Designing a nanobody against the immunity protein CdiI

The target is the immunity protein CdiI from Gammaproteobacteria, possibly a single domain of it: MLAWNNLVEMLGCSKASNEFIYLPQKLNELPVFEEGVLGDRSYYSFFNSGVLFLLEDDLVNQISLYIQADEGFSAYTGELPLPVNSRESEIIQVLGTPSGSGGGKMDMLLGYVNRWIKYKTESHTLHIQFDQNDQLCRVTLMQ

The starting nanobody, numbered sequentially along its chain: QVQLQESGGGLVQAGGSLRLSCAASGNTDNIYIMGWYRQAPGKEREFVAAINYVDTTRYADSVKGRFTISRDNAKNTVYLQMNSLKPEDTAVYYCASTNLEYWGQGTQVTVSS

The two are predicted to dock like this:
Amino acid sequence: MLAWNNLVEMLGCSKASNEFIYLPQKLNELPVFEEGVLGDRSYYSFFNSGVLFLLEDDLVNQISLYIQADEGFSAYTGELPLPVNSRESEIIQVLGTPSGSGGGKMDMLLGYVNRWIKYKTESHTLHIQFDQNDQLCRVTLMQ
Amino acid sequence: QVQLQESGGGLVQAGGSLRLSCAASGNTDNIYIMGWYRQAPGKEREFVAAINYVDTTRYADSVKGRFTISRDNAKNTVYLQMNSLKPEDTAVYYCASTNLEYWGQGTQVTVSS
């Protein structure tokens, strides 16, 4: 089982690091590996754990937690620094004013974009998405 | 204020490949979607592909399976890998940002038969 701080500390880690290599043991799951067409991105999908690791140039760039089952992932049930049933307003009460926000509307490039807020710190950005019912649906840690 | 700069266009034979790049500079903290439109002579601009900073993607039907969009978050850059190019892909390719707020100057792609 991964603690929240372990997830945060994995950002920037090499795919060859102990932190990354021992993920299958800690999650009790082997990931499905996919490589992007350009070879500069790779994806390690822990479908049963609800966790996706995106690597850029073999370094952990993003960690996405599927709070709701989606895209073949089961719901993430591990540690979060927020209640899983949180609405946007409740998260703002806990974490304060976001560094940025957007979505909840149609975009001419992507179509409908979920409502999102983000919190930028010195070490990482926490990106939080809400479905159309204002329910937490995705949490992404990124560099 | 944000600037978008395309590169990588050129002349290529049908069936060939090109990789376009679009680098964003300036106040990029609010850019969460980037993508590509193209415009052939005498035609309207048309959507090609888009990606956000959590790697959600969208493609026009005419390019699915041939084009791939990707993002290098550290460099605020998006790429368009264009494979199996056809003469019908000949166009000026424009980089665009969230809700089409910012545009690049465009880069010419010419596919000869």

Every structure and outcome here is a computed prediction, and none has been tested experimentally.

1. Problem: Would you expect A96E, in the binder's CDR3, to loosen its hold on the target? Solution: Yes, the predicted hold loosens. A96 only grazes the target's L109, and with glutamate the model cannot place the binder reliably. A longer, charged side chain probably fits poorly beside that leucine. The starting design remains the running best.

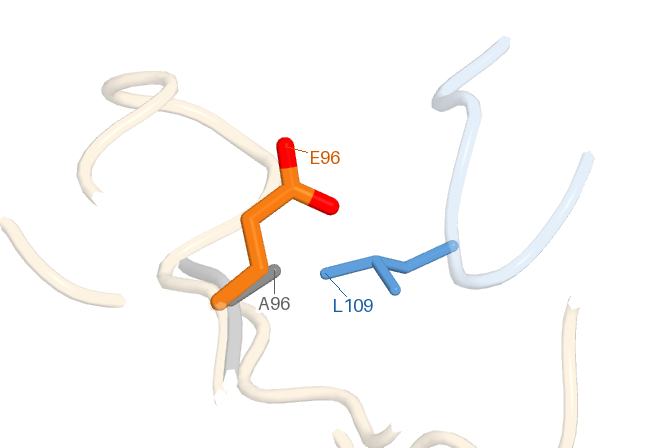
A96E near the target's L109, overlaid on the earlier design's pose, with the old side chain gray, the new one orange and target residues blue. In every panel, a dashed line is a polar contact in that particular model; only those that persist from model to model count as bonds in the text.

2. Problem: Is the CDR3 candidate S97R better, worse, or the same as the running best for binding? Solution: Worse, the model predicts. S97 also brushes the target's L109, and the arginine candidate has no dependable pose. Bulk or charge could be responsible, and the serine stays.

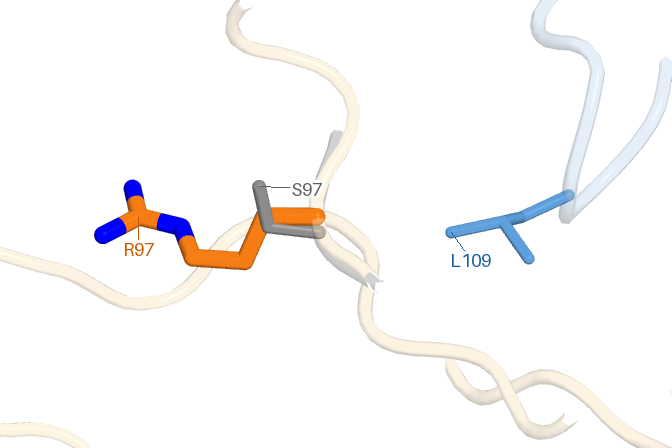
S97R near the target's L109, overlaid on the earlier design's pose.

3. Problem: The claim is that N99D, in CDR3, binds about as well as the running best. True or false? Solution: False; it is predicted to bind better. Both side chains leave a backbone hydrogen bond to the target's D107 in place. The aspartate adds a negative charge near D107, which would normally repel, and the binder's D55 loses touch with the target's L54. These contacts do not explain the gain, but N99D joins the running best.

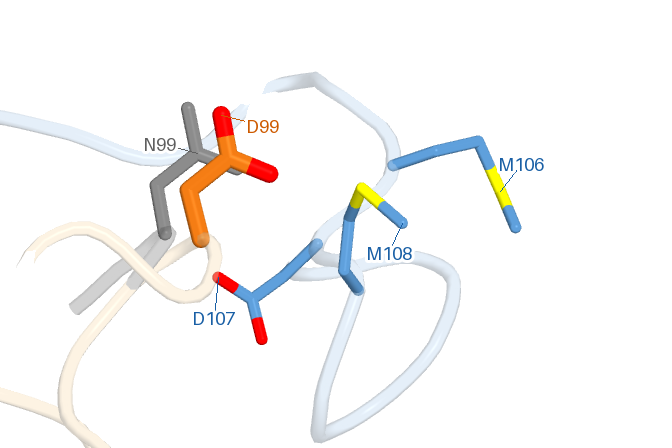
N99D with the target's M106, D107 and M108.

4. Problem: Is T98I, in CDR3, harmful or helpful to the complex? Solution: Harmful, by prediction. T98 lightly touches the target's D107 and L109, while isoleucine leaves the binding pose uncertain. Trading a hydroxyl for more hydrocarbon may suit this partly polar spot poorly. The substitution is dropped.

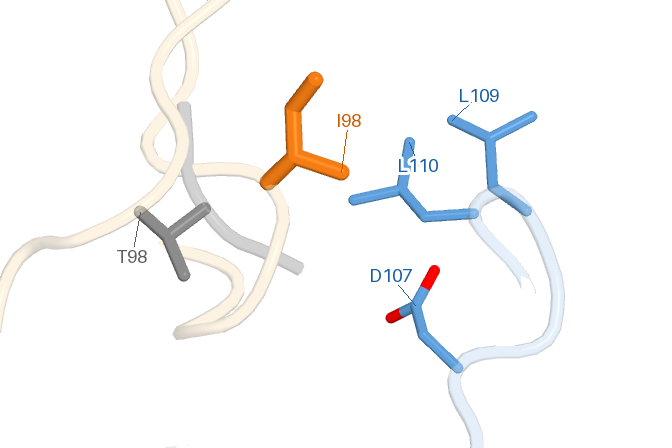
T98I with the target's D107, L109 and L110.

5. Problem: I only have budget for candidates that improve binding. Does R58F, in CDR2, qualify? Solution: It doesn't; predicted binding falls sharply. R58 hydrogen-bonds to the backbone of the target's L109 and lies against L110. Phenylalanine offers a greasy surface but cannot donate that bond, which may be why no convincing pose emerges. The arginine stays.

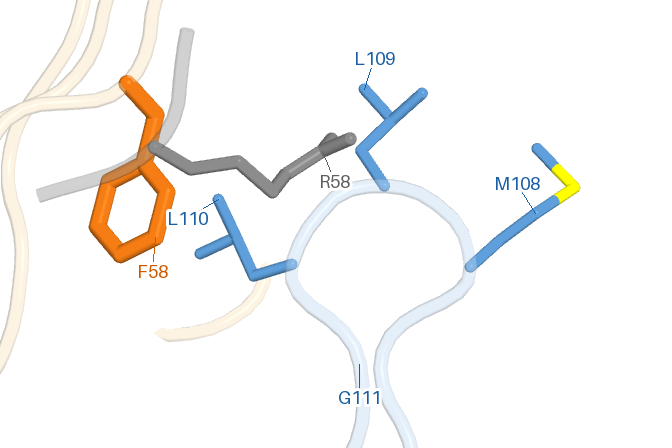
R58F with the target's M108, L109, L110 and G111.

6. Problem: What is the expected affinity change for T98D, in CDR3? Solution: A predicted increase. Threonine's faint contacts with the target's D107 and L109 give way to another negative charge near D107, hardly an obvious benefit. Elsewhere, the binder's D29 gains a salt bridge to the target's K120, and its D55 again meets the target's L54. The gain may therefore be indirect. T98D is carried forward.

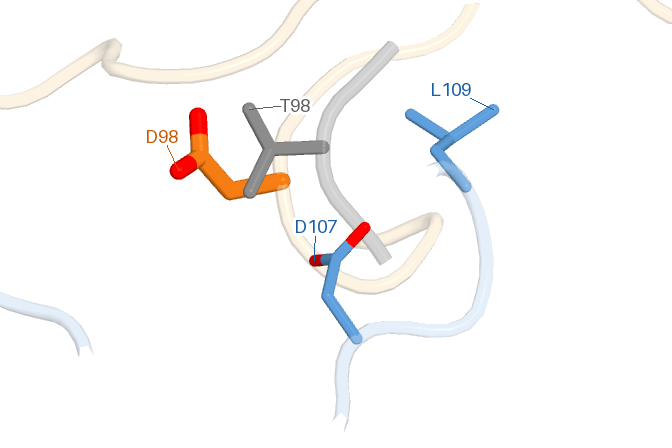
T98D with the target's D107 and L109.

7. Problem: Would you expect D55N, in CDR2, to loosen the binder's hold? Solution: No, the modelled hold is about unchanged. D55 makes a salt bridge with the target's R41, hydrogen-bonds to Y43 and rests against L54. Asparagine keeps the L54 contact and hydrogen-bonds to R41 and Q62 instead. That looks like an even trade, and the running best keeps D55.

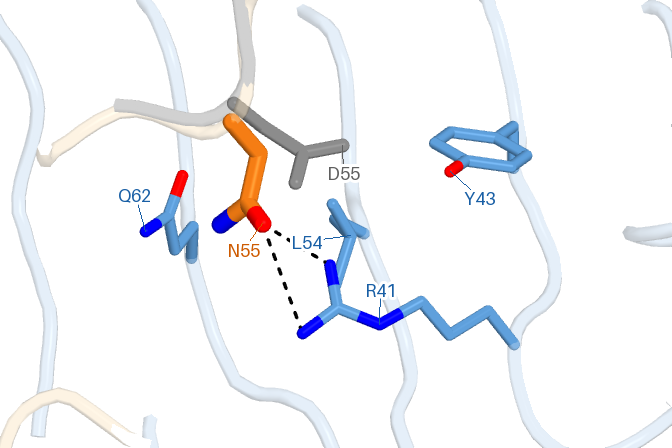
D55N with the target's R41, Y43, L54 and Q62.

8. Problem: Does the CDR2 candidate Y53V bind better, worse, or the same as the running best? Solution: Better, in the prediction. Y53 leans on the target's M142 and makes a backbone hydrogen bond to Q62. Valine keeps that bond and gives up the methionine contact. The ring seems dispensable, and a smaller residue may let the loop settle more comfortably. Y53V enters the running best.

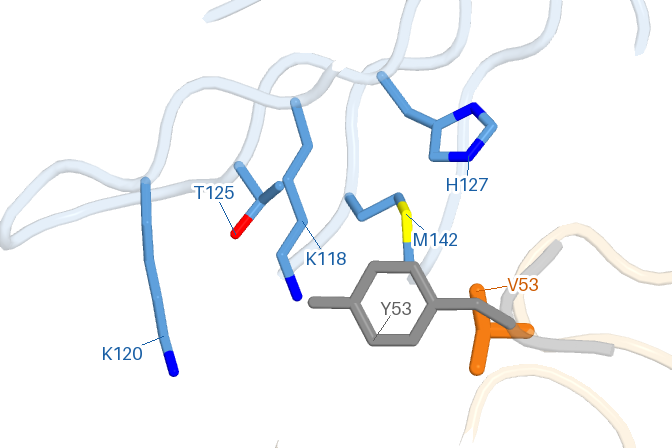
Y53V with the target's K118, K120, T125, H127 and M142.

9. Problem: The claim is that D55N, now made alongside V53, binds about as well as the running best. True or false? Solution: False; predicted binding improves. As before, the salt bridge to the target's R41 and the bond to Y43 give way to hydrogen bonds with R41 and Q62, while L54 stays in contact. The contacts do not reveal why the same trade now pays, but Y53V is the only difference in background, so the value of a substitution seems to depend on its neighbours. D55N is kept.

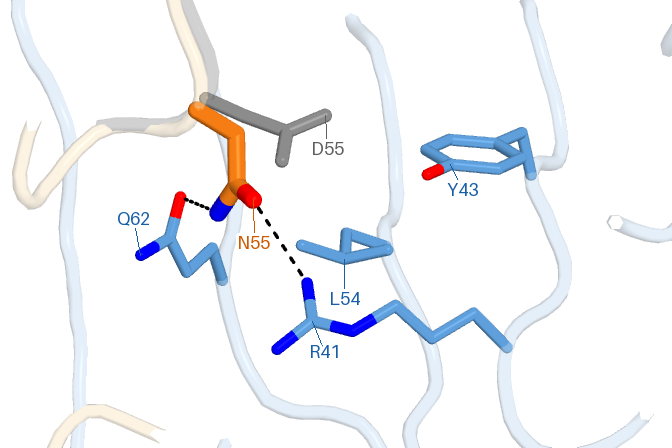
D55N with the target's R41, Y43, L54 and Q62.

10. Problem: Is N55G, in CDR2, harmful or helpful to the complex? Solution: The model finds it very harmful. Glycine loses asparagine's hydrogen bonds to the target's R41 and Q62 and its contact with L54, keeping no steady contact of its own. The binder's Q81 shifts from the target's L38 to V37, while binder residues Y79 and A96 pick up L38 and L109, respectively. Position 55 apparently needs a side chain that reaches its polar partners, as aspartate and asparagine both do. N55 stays.

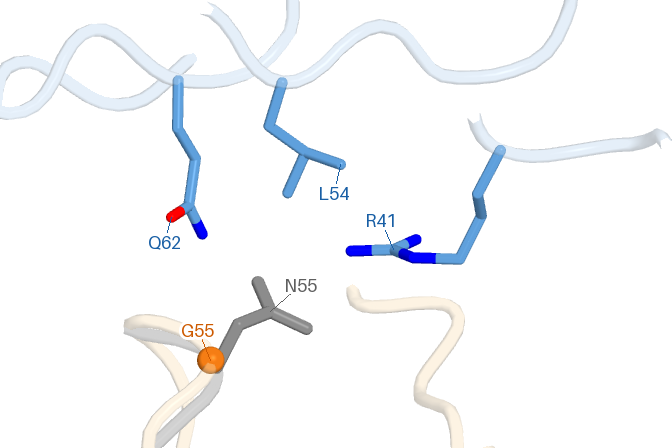
N55G with the target's R41, L54 and Q62.

11. Problem: On a budget reserved for improved binding, does D98Y, in CDR3, qualify? Solution: It doesn't; computed binding drops steeply. Tyrosine removes the like-charge pairing with the target's D107, lies against that residue and hydrogen-bonds to the backbone of G103. Meanwhile the binder's D99 gains a salt bridge to the target's K105 but loses a hydrogen bond to the M108 backbone. Since isoleucine also fared poorly, position 98 may favor small polar residues, with larger ones displacing the loop. D98 stays.

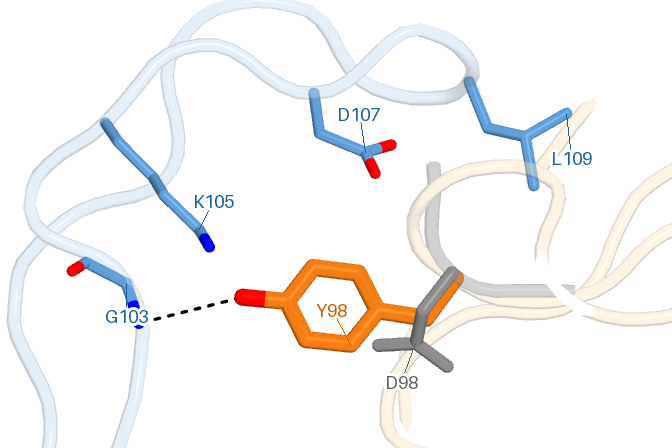
D98Y with the target's G103, K105, D107 and L109.

12. Problem: What affinity change is expected for G35L, in CDR1? Solution: A large predicted decrease. G35 only just reaches the target's L109, and with leucine the model finds no trustworthy arrangement. The missing side chain of glycine probably leaves room that L109 needs, so the glycine is retained.

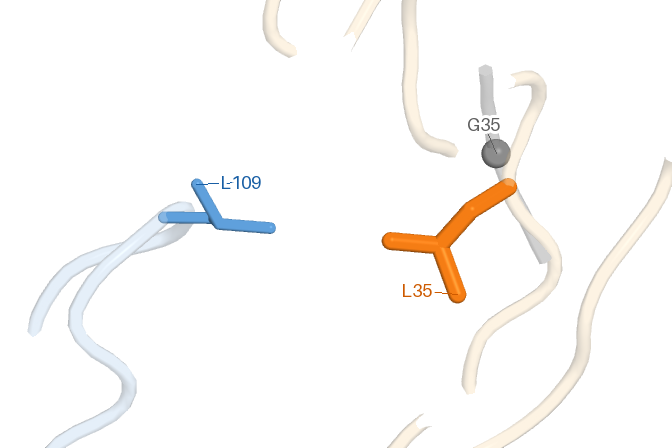
G35L with the target's L109.

13. Problem: Would you expect L100F, in CDR3, to loosen the binder's hold? Solution: Yes, the predicted hold loosens greatly. Both leucine and phenylalanine sit against the target's M108 and L109, and the binder's A96 and D99 even gain contacts with L109 and M108, respectively. The contacts do not account for the loss, though a rigid ring may fit less well than a branched chain. L100 stays.

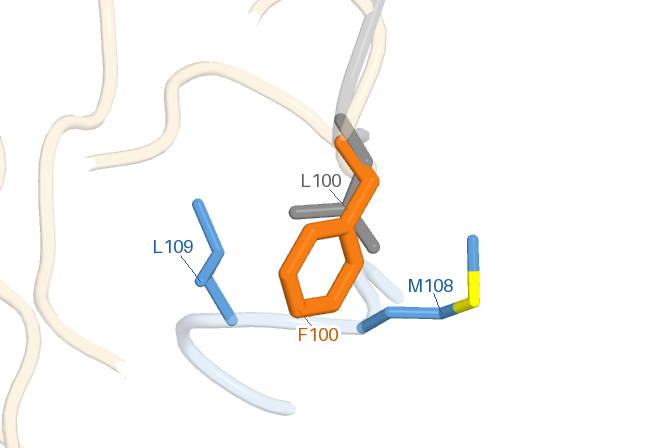
L100F with the target's M108 and L109.

14. Problem: Is the CDR2 candidate T57V better, worse, or the same as the running best for binding? Solution: About the same, as modelled. Threonine and valine are similar in shape, and each merely skims the target's L110. The hydroxyl seems to matter little here, and the running best keeps T57.

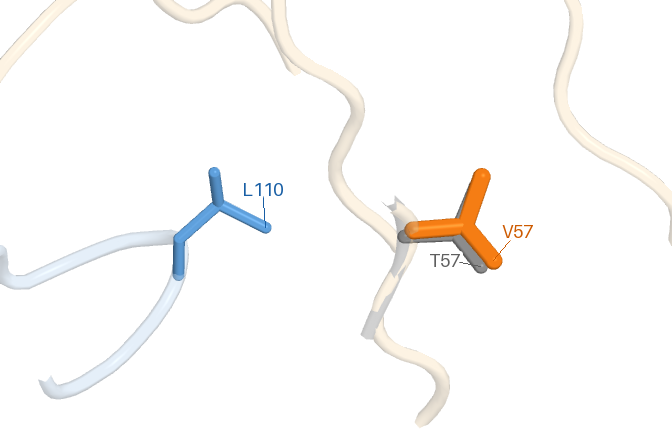
T57V with the target's L110.

15. Problem: The claim is that A50F, in CDR2, binds about as well as the running best. True or false? Solution: False; it is predicted to bind far worse. The methyl group of A50 nestles against the target's L109 and L110, whereas phenylalanine yields no reliable pose. The ring likely takes up space those leucines occupy. A50 is retained.

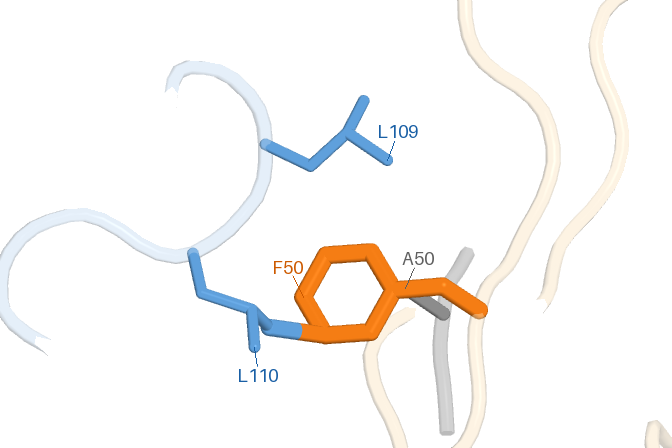
A50F with the target's L109 and L110.

16. Problem: Is A96Y, in CDR3, harmful or helpful to the complex? Solution: Very harmful, according to the prediction. Where alanine grazes the target's L109, tyrosine presses against M108 and L109 and hydrogen-bonds to D107. The binder's D29 and N30 also gain polar links to the target's K120 and S101 backbone, respectively. However, the binder's Y32 loses its hydrogen bond to the target's H127, its Y37 loses one to the M108 backbone, and its I33 leaves L109. Together with A96E, this suggests that larger residues here disturb the surrounding fit. A96 stays.

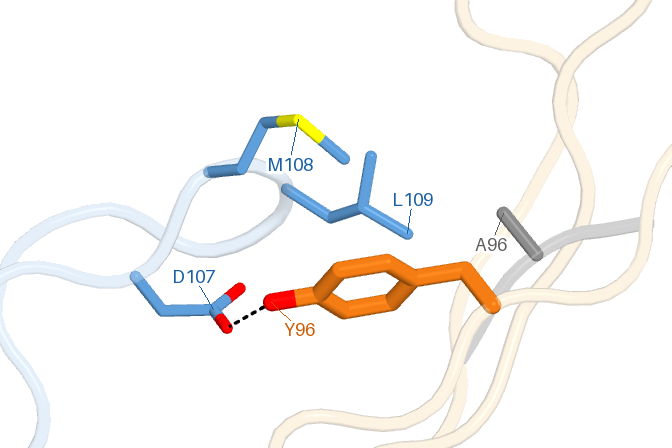
A96Y with the target's D107, M108 and L109.

17. Problem: If I can only pay for candidates that improve binding, does I33K, in CDR1, qualify? Solution: It doesn't; predicted binding goes down a long way. I33 fits against the target's D107, L109 and L110, and the lysine candidate cannot be placed with confidence. Although lysine could in principle pair with D107, a charge beside the two leucines probably costs more than it returns. I33 stays.

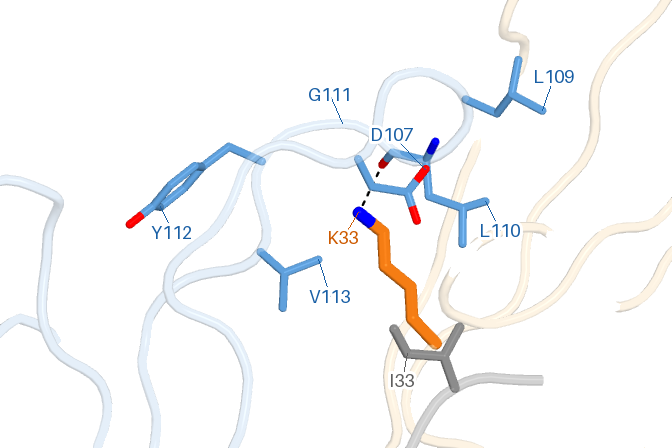
I33K with the target's D107, L109, L110, G111, Y112 and V113.

The best design overall carries Y53V, D55N, T98D and N99D. It is predicted to bind far better than the starting nanobody, with a confidently modelled interface.

Its sequence is: QVQLQESGGGLVQAGGSLRLSCAASGNTDNIYIMGWYRQAPGKEREFVAAINVVNTTRYADSVKGRFTISRDNAKNTVYLQMNSLKPEDTAVYYCASDDLEYWGQGTQVTVSS

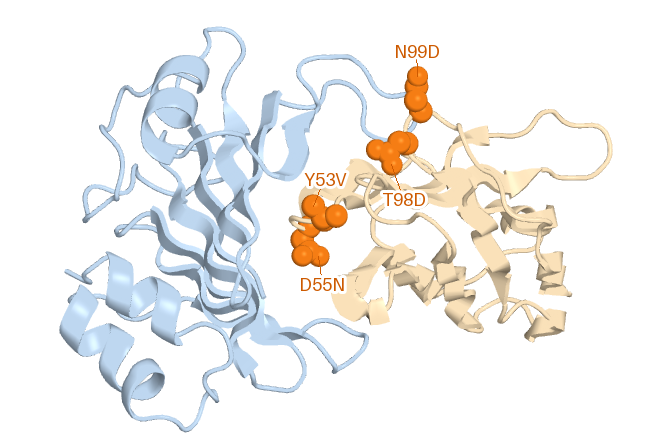
The whole final complex, with the target pale blue, the binder pale orange and the side chains that differ from the start as orange spheres.

So what does this target want? The predictions favor a snug, largely hydrophobic cradle for its M108, L109 and L110, supplied by the binder's I33, Y37, F47, A50, N52 and L100. They favor keeping binder positions 35, 50 and 96 small, 33 and 100 aliphatic, and 58 an arginine that can bond to the target's backbone.

At a second patch, the binder's Y32 and V54 meet the target around W116, H127, T140 and M142. Nearby, the predictions favor a compact valine at binder position 53 together with asparagine at 55, which hydrogen-bonds to the target's R41 and Q62. They also favor aspartates at binder positions 98 and 99, despite the target's adjacent D107 and for reasons the contacts leave unclear.

The substitutions to avoid, on these predictions, are those that add bulk or charge directly around the target's L109, or remove the hydrogen-bonding side chains at binder positions 55 and 58. Extra contacts alone are a poor guide, since several candidates gain them and are still predicted to bind far worse.